Editing a minibinder against a DUF5060 domain

The target was a DUF5060 domain-containing protein from the PVC group. Its binding site posed a problem of mixed chemistry: a β-sheet face on which aromatic and aliphatic side chains lay among glutamates, arginines and glycines. A helical binder of 65 residues had to cover the nonpolar surface while giving partners to the polar groups it shielded from water.

Target sequence: MDFSMEFPSGPWTGFYNYRNSARKHRMDLVLSFSNHVVSGDGRDDIGPFFIAGRFDETNGECYWTKTYIGGHDVYYRGFREGKGIWGLWELPHESGGFHIWPLGEAEGEQDYESADEPAPVEAVNA

Starting binder sequence: LPLSFRELVELMREYIKENGYKFDREEFVAKYGDKFEDHAKNLLKNEEALDELAEQVIERVKKQQ

The predicted pose of the binder on its target:
């Protein structure tokens, strides 16, 4: 039985974290996956953002730029595993992880923190 | 054939299982660093990002025991 990786369009939720921190910063997204292009928008504790990138349902890899509105870009790379997508975010001098999943299907990572934590100077670029 | 990002993660998973759930970045890069396609190879140059990925892989390997 052959399965392709599923990338359901619609609302997604999850978190990002800074390297060396267990603190999870919630983010909520609405994503569209079509014709190897992923796009959408979302919000996290830094602010609203857009998503633009690519995905490959045959191997589950995806890559996108998160662009904060009025702000900066953050590069994301990840892949489908289980119910969600996980991987890394990167800036020139900072990096961390992320894990997102479709809203309403997954009770994935259950231990994410409030988005109220003040951002350190380095976090402004996440 | 150059290896992709997913293949990097799978090699890292195997390396971690074979090495007691630990990741030696310098050893891993020395052993595999020239085998990846360009965008995966760029990750190998980012020591902090590579270590973050390894931490996530270690966690996931332990959960799958």
């Amino acid at each position: 039985m052959d399965f392709s990786m599923e990338f359901p369009s619609g609302p997604w939720t999850g978190f990002y974290n800074y390297r060396n921190s267990a603190r999870k910063h919630r983010m909520d997204l609405v994503l569209s996956f079509s014709n190897h292009v992923v796009s959408g928008d979302g919000r996290d504790d830094i602010g609203p953002f857009f998503i633009a990138g690519r995905f490959d349902e045959t191997n589950g890899e995806c890559y996108w730029t998160k662009t904060y509105i009025g702000g900066h870009d953050v590069y994301y790379r990840g892949f489908r595993e289980g119910k969600g997508i996980w991987g890394l975010w990167e800036l020139p001098h900072e990096s961390g992880g992320f894990h997102i999943w479709p809203l309403g299907e997954a009770e994935g990572e259950q231990d994410y923190e409030s988005a109220d934590e003040p951002a350190p100077v380095e976090a402004v670029n996440a | 054939l150059p290896l992709s990002f997913r293949e990097l993660v799978e090699l890292m998973r195997e390396y971690i299982k074979e090495n007691g759930y630990k990741f030696d970045r310098e050893e891993f890069v020395a052993k595999y660093g020239d085998k990846f396609e360009d965008h995966a190879k760029n990750l190998l140059k980012n020591e902090e990002a590579l270590d973050e990925l390894a931490e996530q892989v270690i966690e996931r390997v332990k959960k799958q025991q």

Every structure and every effect on binding described here was computed, and none was measured. At the start, the binder's first helix lay by target Glu61 and Phe79, its third by target Tyr63 and Arg77, and its fourth stretched from target Arg19 to Trp86. Each mutant carried one edit to the binder and was compared with the parent sequence, meaning the most favorable design up to that point.

Mutant 1. The edit p.Glu48Arg reversed the charge of a fourth-helix residue that rested against target Arg19. Predicted affinity was essentially unchanged, and the edit was dropped. The arginine reached target His93 and Glu94 but also placed its positive charge beside Arg19, so added contact and repulsion may have cancelled.

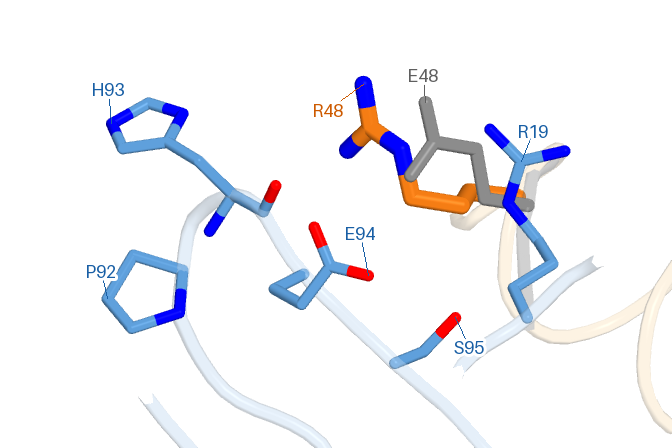
Close-up of p.Glu48Arg near target Arg19, His93 and Glu94, with the old side chain in gray, the new one in orange and target residues in blue. These views use one predicted model apiece and draw its polar contacts as dashes; only those that persist from model to model count as bonds in the text.

Mutant 2. Binder Gln56, in the fourth helix, lay against target Trp86 and hydrogen-bonded to the backbone of target Gly87. With p.Gln56Leu, predicted affinity stayed about level, and the parent sequence was retained. Leucine touched target Trp86 and Gly97, while binder Leu53 lost contact with Trp86. Nonpolar contact perhaps compensated for the missing hydrogen bond in this setting.

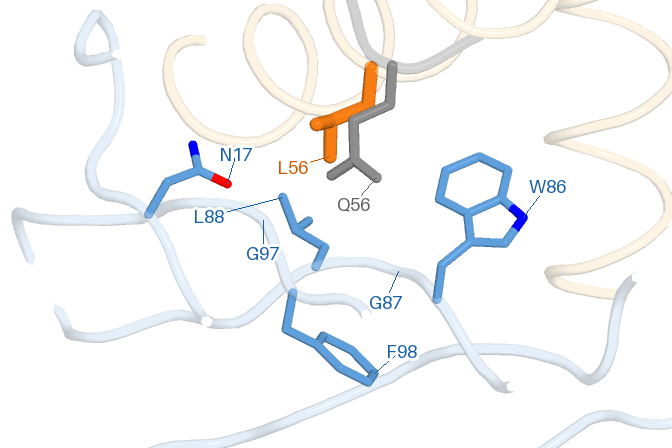
The edit p.Gln56Leu beside target Trp86, Gly87 and Gly97.

Mutant 3. The same glutamine, with its contacts to target Trp86 and Gly87, was shortened by p.Gln56Thr. Predicted affinity was lower, and the edit was discarded. The complex could not be modelled reliably, so no new contacts could be read. Threonine may have been too short to reach the target backbone, and its β-branching is also less suited to a helix.

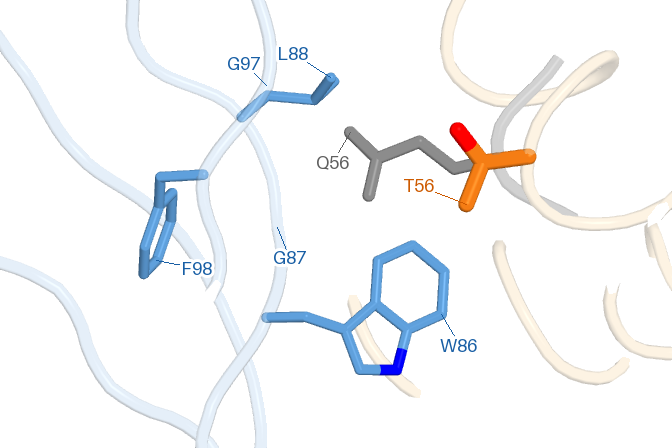
Target Trp86, Gly87 and Leu88 around p.Gln56Thr.

Mutant 4. In the fourth helix, p.Ala49Lys replaced a small residue that touched target Glu90 and made a backbone hydrogen bond to target Ser95. This made no appreciable difference to predicted affinity and was not kept. Lysine formed a salt bridge with Glu90 and a hydrogen bond to the backbone of target Leu91. Such bonds may only have repaid the cost of desolvating and ordering a flexible side chain.

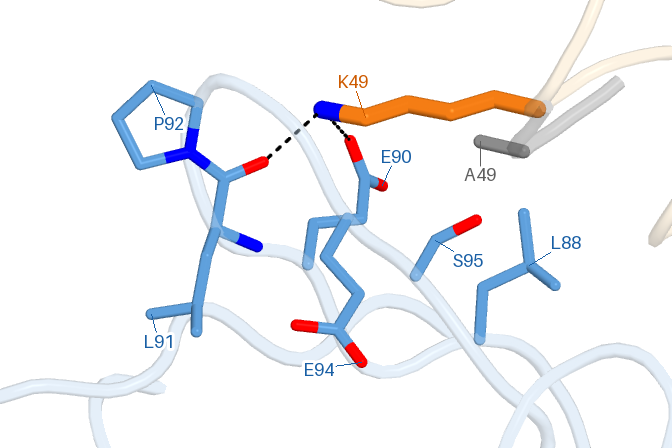
The edit p.Ala49Lys with target Glu90, Leu91 and Ser95.

Mutant 5. Arg13, in the binder's first helix, formed a salt bridge with target Glu81; p.Arg13Asp made it short and acidic. The mutant had lower predicted affinity and was set aside. Its placement on the target was uncertain. Trading an attractive pair for neighboring carboxylates was a plausible cause.

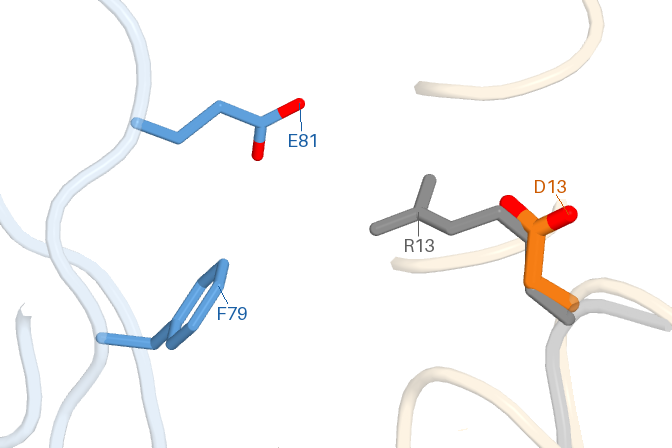
The edit p.Arg13Asp near target Phe79 and Glu81.

Mutant 6. The edit p.Gln56Asn kept the amide of the binder residue that met target Trp86 and the Gly87 backbone, but removed one methylene. Predicted affinity came out lower, so glutamine stayed. No dependable binding arrangement emerged. Together with the threonine and leucine results, this suggested that a polar group was insufficient without reach or nonpolar bulk.

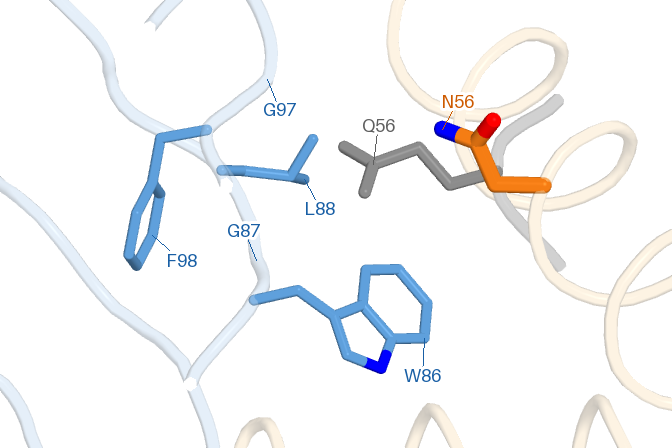
Target Trp86, Gly87 and Gly97 around p.Gln56Asn.

Mutant 7. Arg6, in the binder's first helix, hydrogen-bonded to the backbones of target Asn59 and Arg80 and lay against Asn59, Glu61 and Phe79. After p.Arg6Lys, predicted affinity was much as before, and the edit was not adopted. Lysine lost the bond to Arg80 but kept the one to Asn59, the contacts with Glu61 and Phe79, and the bond from its own backbone to Glu61. Either long, basic side chain apparently served.

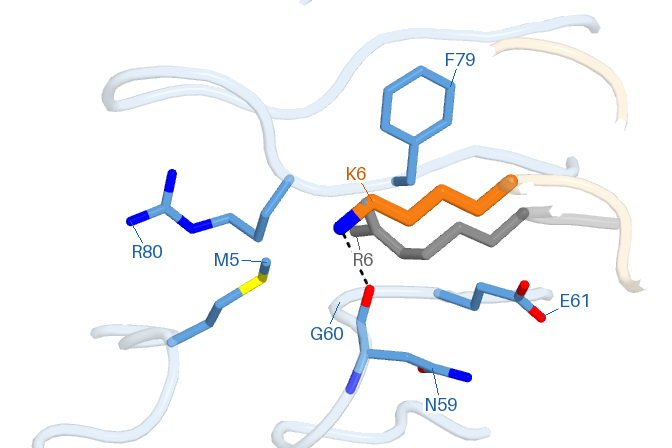
The edit p.Arg6Lys among target Asn59, Glu61, Phe79 and Arg80.

Mutant 8. The edit p.Asn46Lys put a charge on a binder loop residue that only grazed target Glu90. Predicted affinity held steady, leaving the parent sequence in place. Lysine made a salt bridge with Glu90 but also approached target Arg77, whose like charge may have offset the attraction.

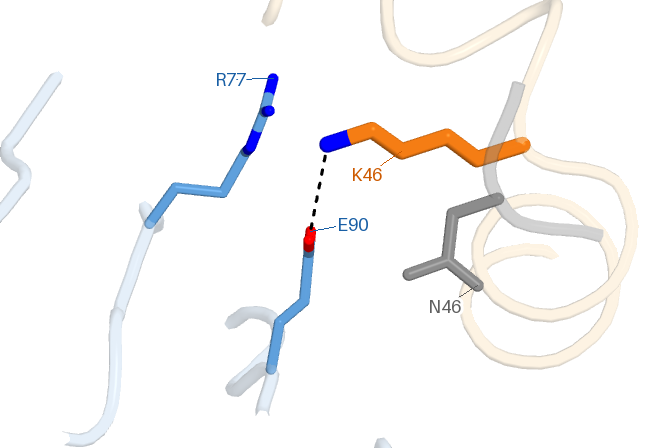
The edit p.Asn46Lys with target Arg77 and Glu90.

Mutant 9. Leu53, in the binder's fourth helix, covered target Trp86 and Leu88. Its replacement through p.Leu53Met left predicted affinity about the same and was not carried forward. Methionine kept both contacts and added target Gly87, suggesting that this nonpolar patch accepted either side-chain shape.

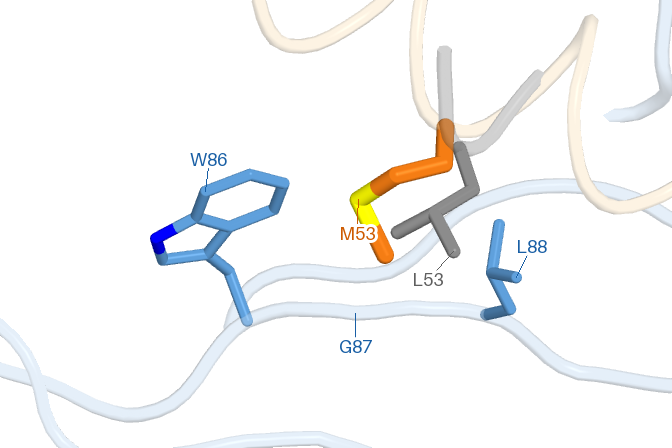
Target Trp86, Gly87 and Leu88 beside p.Leu53Met.

Mutant 10. Late in the fourth helix, binder Arg60 lay against target Trp86 and hydrogen-bonded to target His99. The edit p.Arg60Met kept a long side chain but removed its charge. Lower predicted affinity followed, and arginine was retained. The modelled arrangement was too uncertain to interpret. Methionine could not have reproduced the guanidinium's hydrogen bonding or any cation–π attraction to the tryptophan, which may have accounted for the loss.

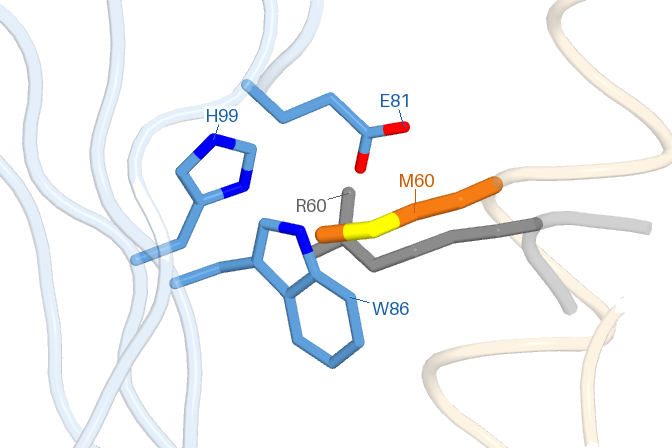
The edit p.Arg60Met near target Glu81, Trp86 and His99.

Mutant 11. The edit p.Lys63Gln neutralized a residue near the binder's C-terminus that had no consistent contact with the target. Predicted affinity showed no real change, and the edit was left out. Glutamine made no lasting contact either, as suited a position outside the interface.

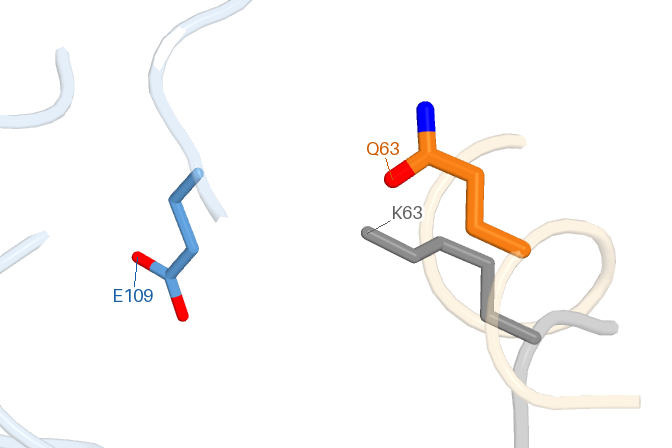
The edit p.Lys63Gln with target Glu109.

Mutant 12. Glu52, in the binder's fourth helix, hydrogen-bonded to target Asn17 and the Gly97 backbone, and touched target Arg19, Leu88, Gly96 and Gly97. The edit p.Glu52Thr made it smaller and neutral. Predicted affinity was far higher, and this mutant became the parent sequence. Threonine sat against target Arg19, Ser95 and Gly96 and hydrogen-bonded to Ser95. Elsewhere, binder Glu48 gained a hydrogen bond to Ser95, binder Glu55 reached Arg19, and binder Phe5 met Leu88 as binder Leu43 left it. A compact side chain probably let the helix settle better over the glycine-rich strand, without the cost of partly burying a carboxylate.

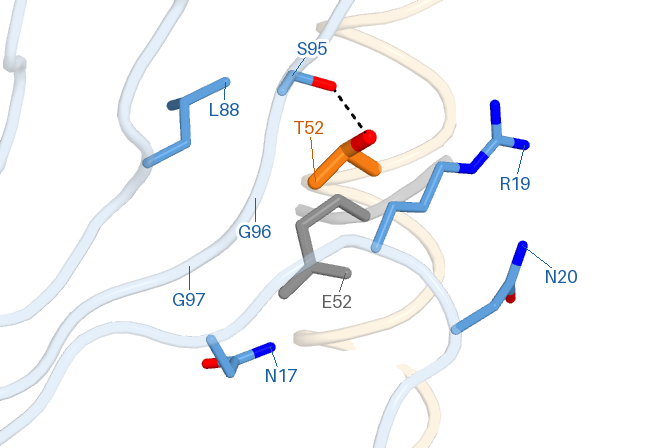
The edit p.Glu52Thr among target Asn17, Arg19, Ser95, Gly96 and Gly97.

Mutant 13. In the new parent sequence, binder Glu48 lay against target Arg19, formed a salt bridge with it and hydrogen-bonded to target Ser95. Shortening it with p.Glu48Asp gave lower predicted affinity, so glutamate remained. Aspartate kept the salt bridge and bonded to both the side chain and backbone of Ser95, but it lay less closely against Arg19, and binder Leu43 lost target Arg77. Reach may have mattered more than charge, since the long arginine had been tolerated here, although in the earlier parent sequence.

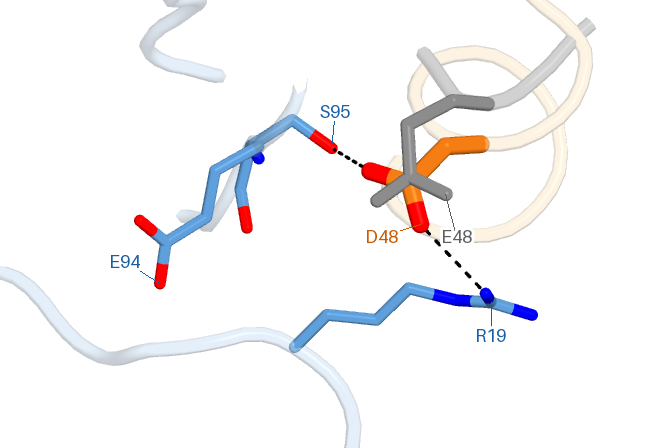
Target Arg19, Glu94 and Ser95 around p.Glu48Asp.

Mutant 14. Val9, in the binder's first helix, touched target Phe79 and Trp86; p.Val9Ile enlarged it by one carbon. Predicted affinity was lower, and the edit was rejected. Isoleucine kept Trp86 but lost Phe79, while binder Phe5 left target Leu88 and met Glu61. The extra bulk seemed to have nudged the helix out of a close fit.

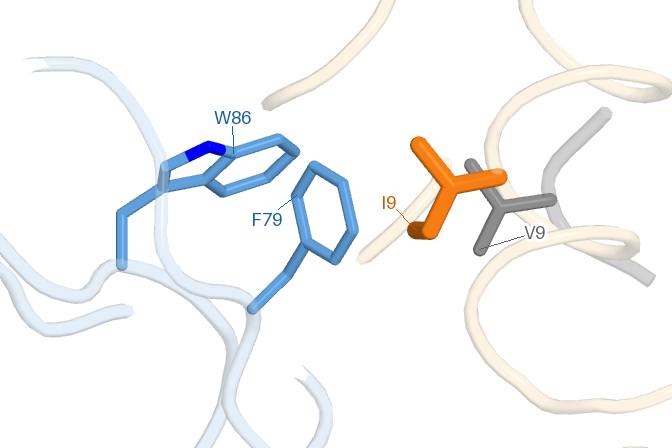
The edit p.Val9Ile beside target Phe79 and Trp86.

Mutant 15. By now binder Arg60 formed a salt bridge with target Glu81 as well as meeting Trp86 and His99. With p.Arg60Asn, predicted affinity was far lower, and the parent sequence stood. Asparagine only brushed Glu81, and binder Val9 lost Trp86, although binder Leu53 gained target Leu88. As neither long, neutral methionine nor short, polar asparagine had substituted, the position probably needed length and a charged hydrogen-bond donor together.

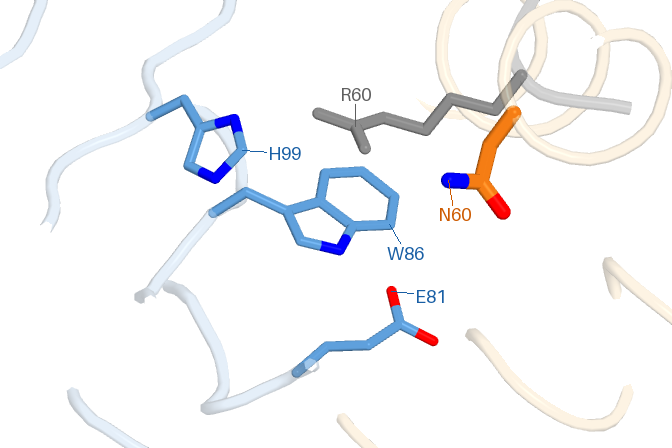
Target Glu81, Trp86 and His99 around p.Arg60Asn.

Mutant 16. The edit p.Leu1Ser made the binder's N-terminal residue small and polar, where leucine had held no persistent contact with the target. Predicted affinity was higher, and the edit joined p.Glu52Thr in the parent sequence. Serine also stayed clear of the target, so the contacts did not explain the gain.

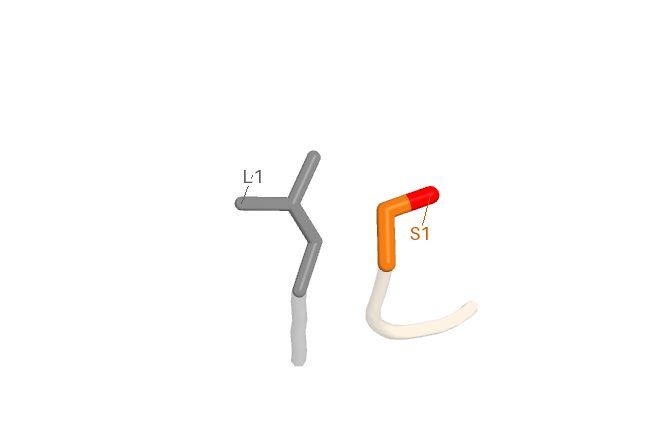
The edit p.Leu1Ser, with no target residue close enough to be drawn.

Mutant 17. Binder Gln56 still lay against target Trp86 and bonded to the Gly87 backbone when p.Gln56Leu was tried in the updated parent sequence. This time predicted affinity was lower, and the edit was dropped. Leucine touched only target Gly97; binder Leu53 lost Trp86, and binder Asp51 lost a salt bridge with target Arg19. Unlike in mutant 2, leucine missed Trp86, which may have left the lost hydrogen bond uncompensated.

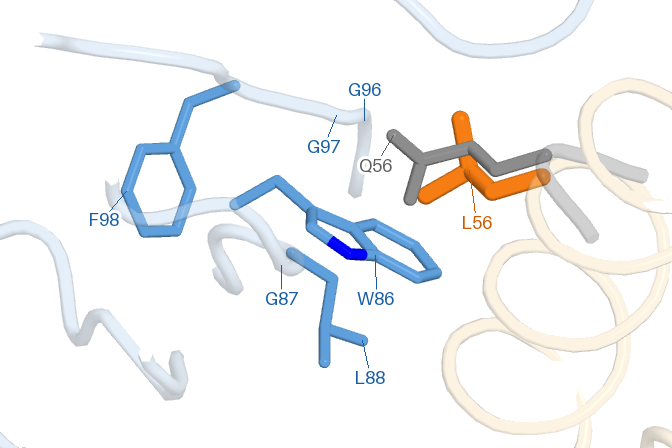
The edit p.Gln56Leu with target Trp86, Gly87, Gly96 and Gly97.

Mutant 18. Binder Thr52 touched target Arg19, Ser95 and Gly96 and hydrogen-bonded to Ser95; p.Thr52Glu restored the starting residue. The reversion had far lower predicted affinity, and threonine was kept. Glutamate lay against target Arg19, Leu88 and Gly96 without the Ser95 bond. Binder Phe5 lost Leu88, and binder His39 exchanged side-chain hydrogen bonds to target Tyr75 and Arg77 for one to Tyr63. These distant changes supported the inference that position 52 influenced how the whole binder sat.

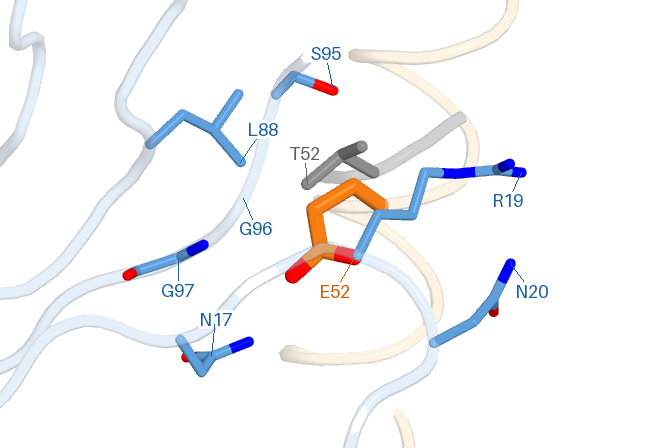
The edit p.Thr52Glu among target Arg19, Leu88, Ser95 and Gly96.

The best design overall was mutant 16, carrying p.Leu1Ser + p.Glu52Thr. Its predicted affinity was far higher than that of the starting binder, and its interface was modelled with confidence.

Final binder sequence: SPLSFRELVELMREYIKENGYKFDREEFVAKYGDKFEDHAKNLLKNEEALDTLAEQVIERVKKQQ

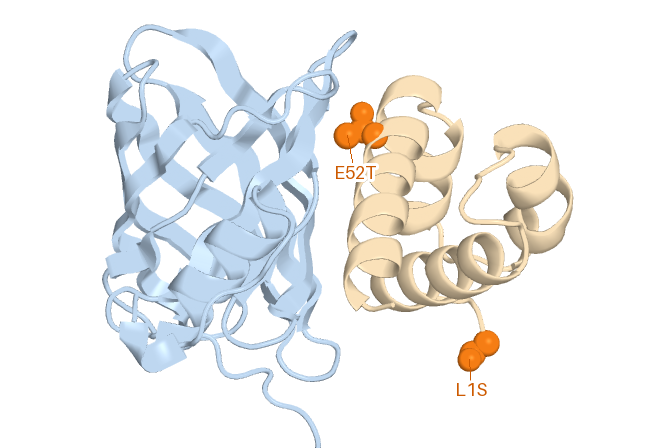
The whole final complex, with the target in pale blue, the binder in pale orange and the side chains changed by p.Leu1Ser + p.Glu52Thr as orange spheres.

For this target, the predictions favored compact, neutral threonine at binder position 52, facing target Ser95 and Gly96. Around target Trp86 they favored glutamine at binder position 56, reaching the Gly87 backbone, and arginine at 60, linking Glu81 and His99. Leucine and methionine were comparable at 53. At 48, glutamate suited target Arg19 better than aspartate did, and binder Asp51 and Glu55 also paired with that arginine.

In the binder's first helix, the predictions favored valine at 9 against target Phe79 and Trp86 and arginine at 13 opposite target Glu81, and they accepted either arginine or lysine at 6. Serine was preferred to leucine at 1, for no evident interfacial reason. Binder Phe5, over target Arg77, Gly78, Phe79 and Leu88, and binder His39, bonded to target Tyr75 and Arg77, also carried the modelled interface, though neither was edited.

The choices to avoid, according to the predictions, were glutamate at binder position 52, shorter side chains at 48 and 56, leucine at 56 in the improved binder, extra bulk at 9, an acid at 13 and neutral replacements at 60. New salt bridges to target Glu90 brought no predicted benefit; how well the helices fitted the sheet appeared to matter more than adding charge pairs.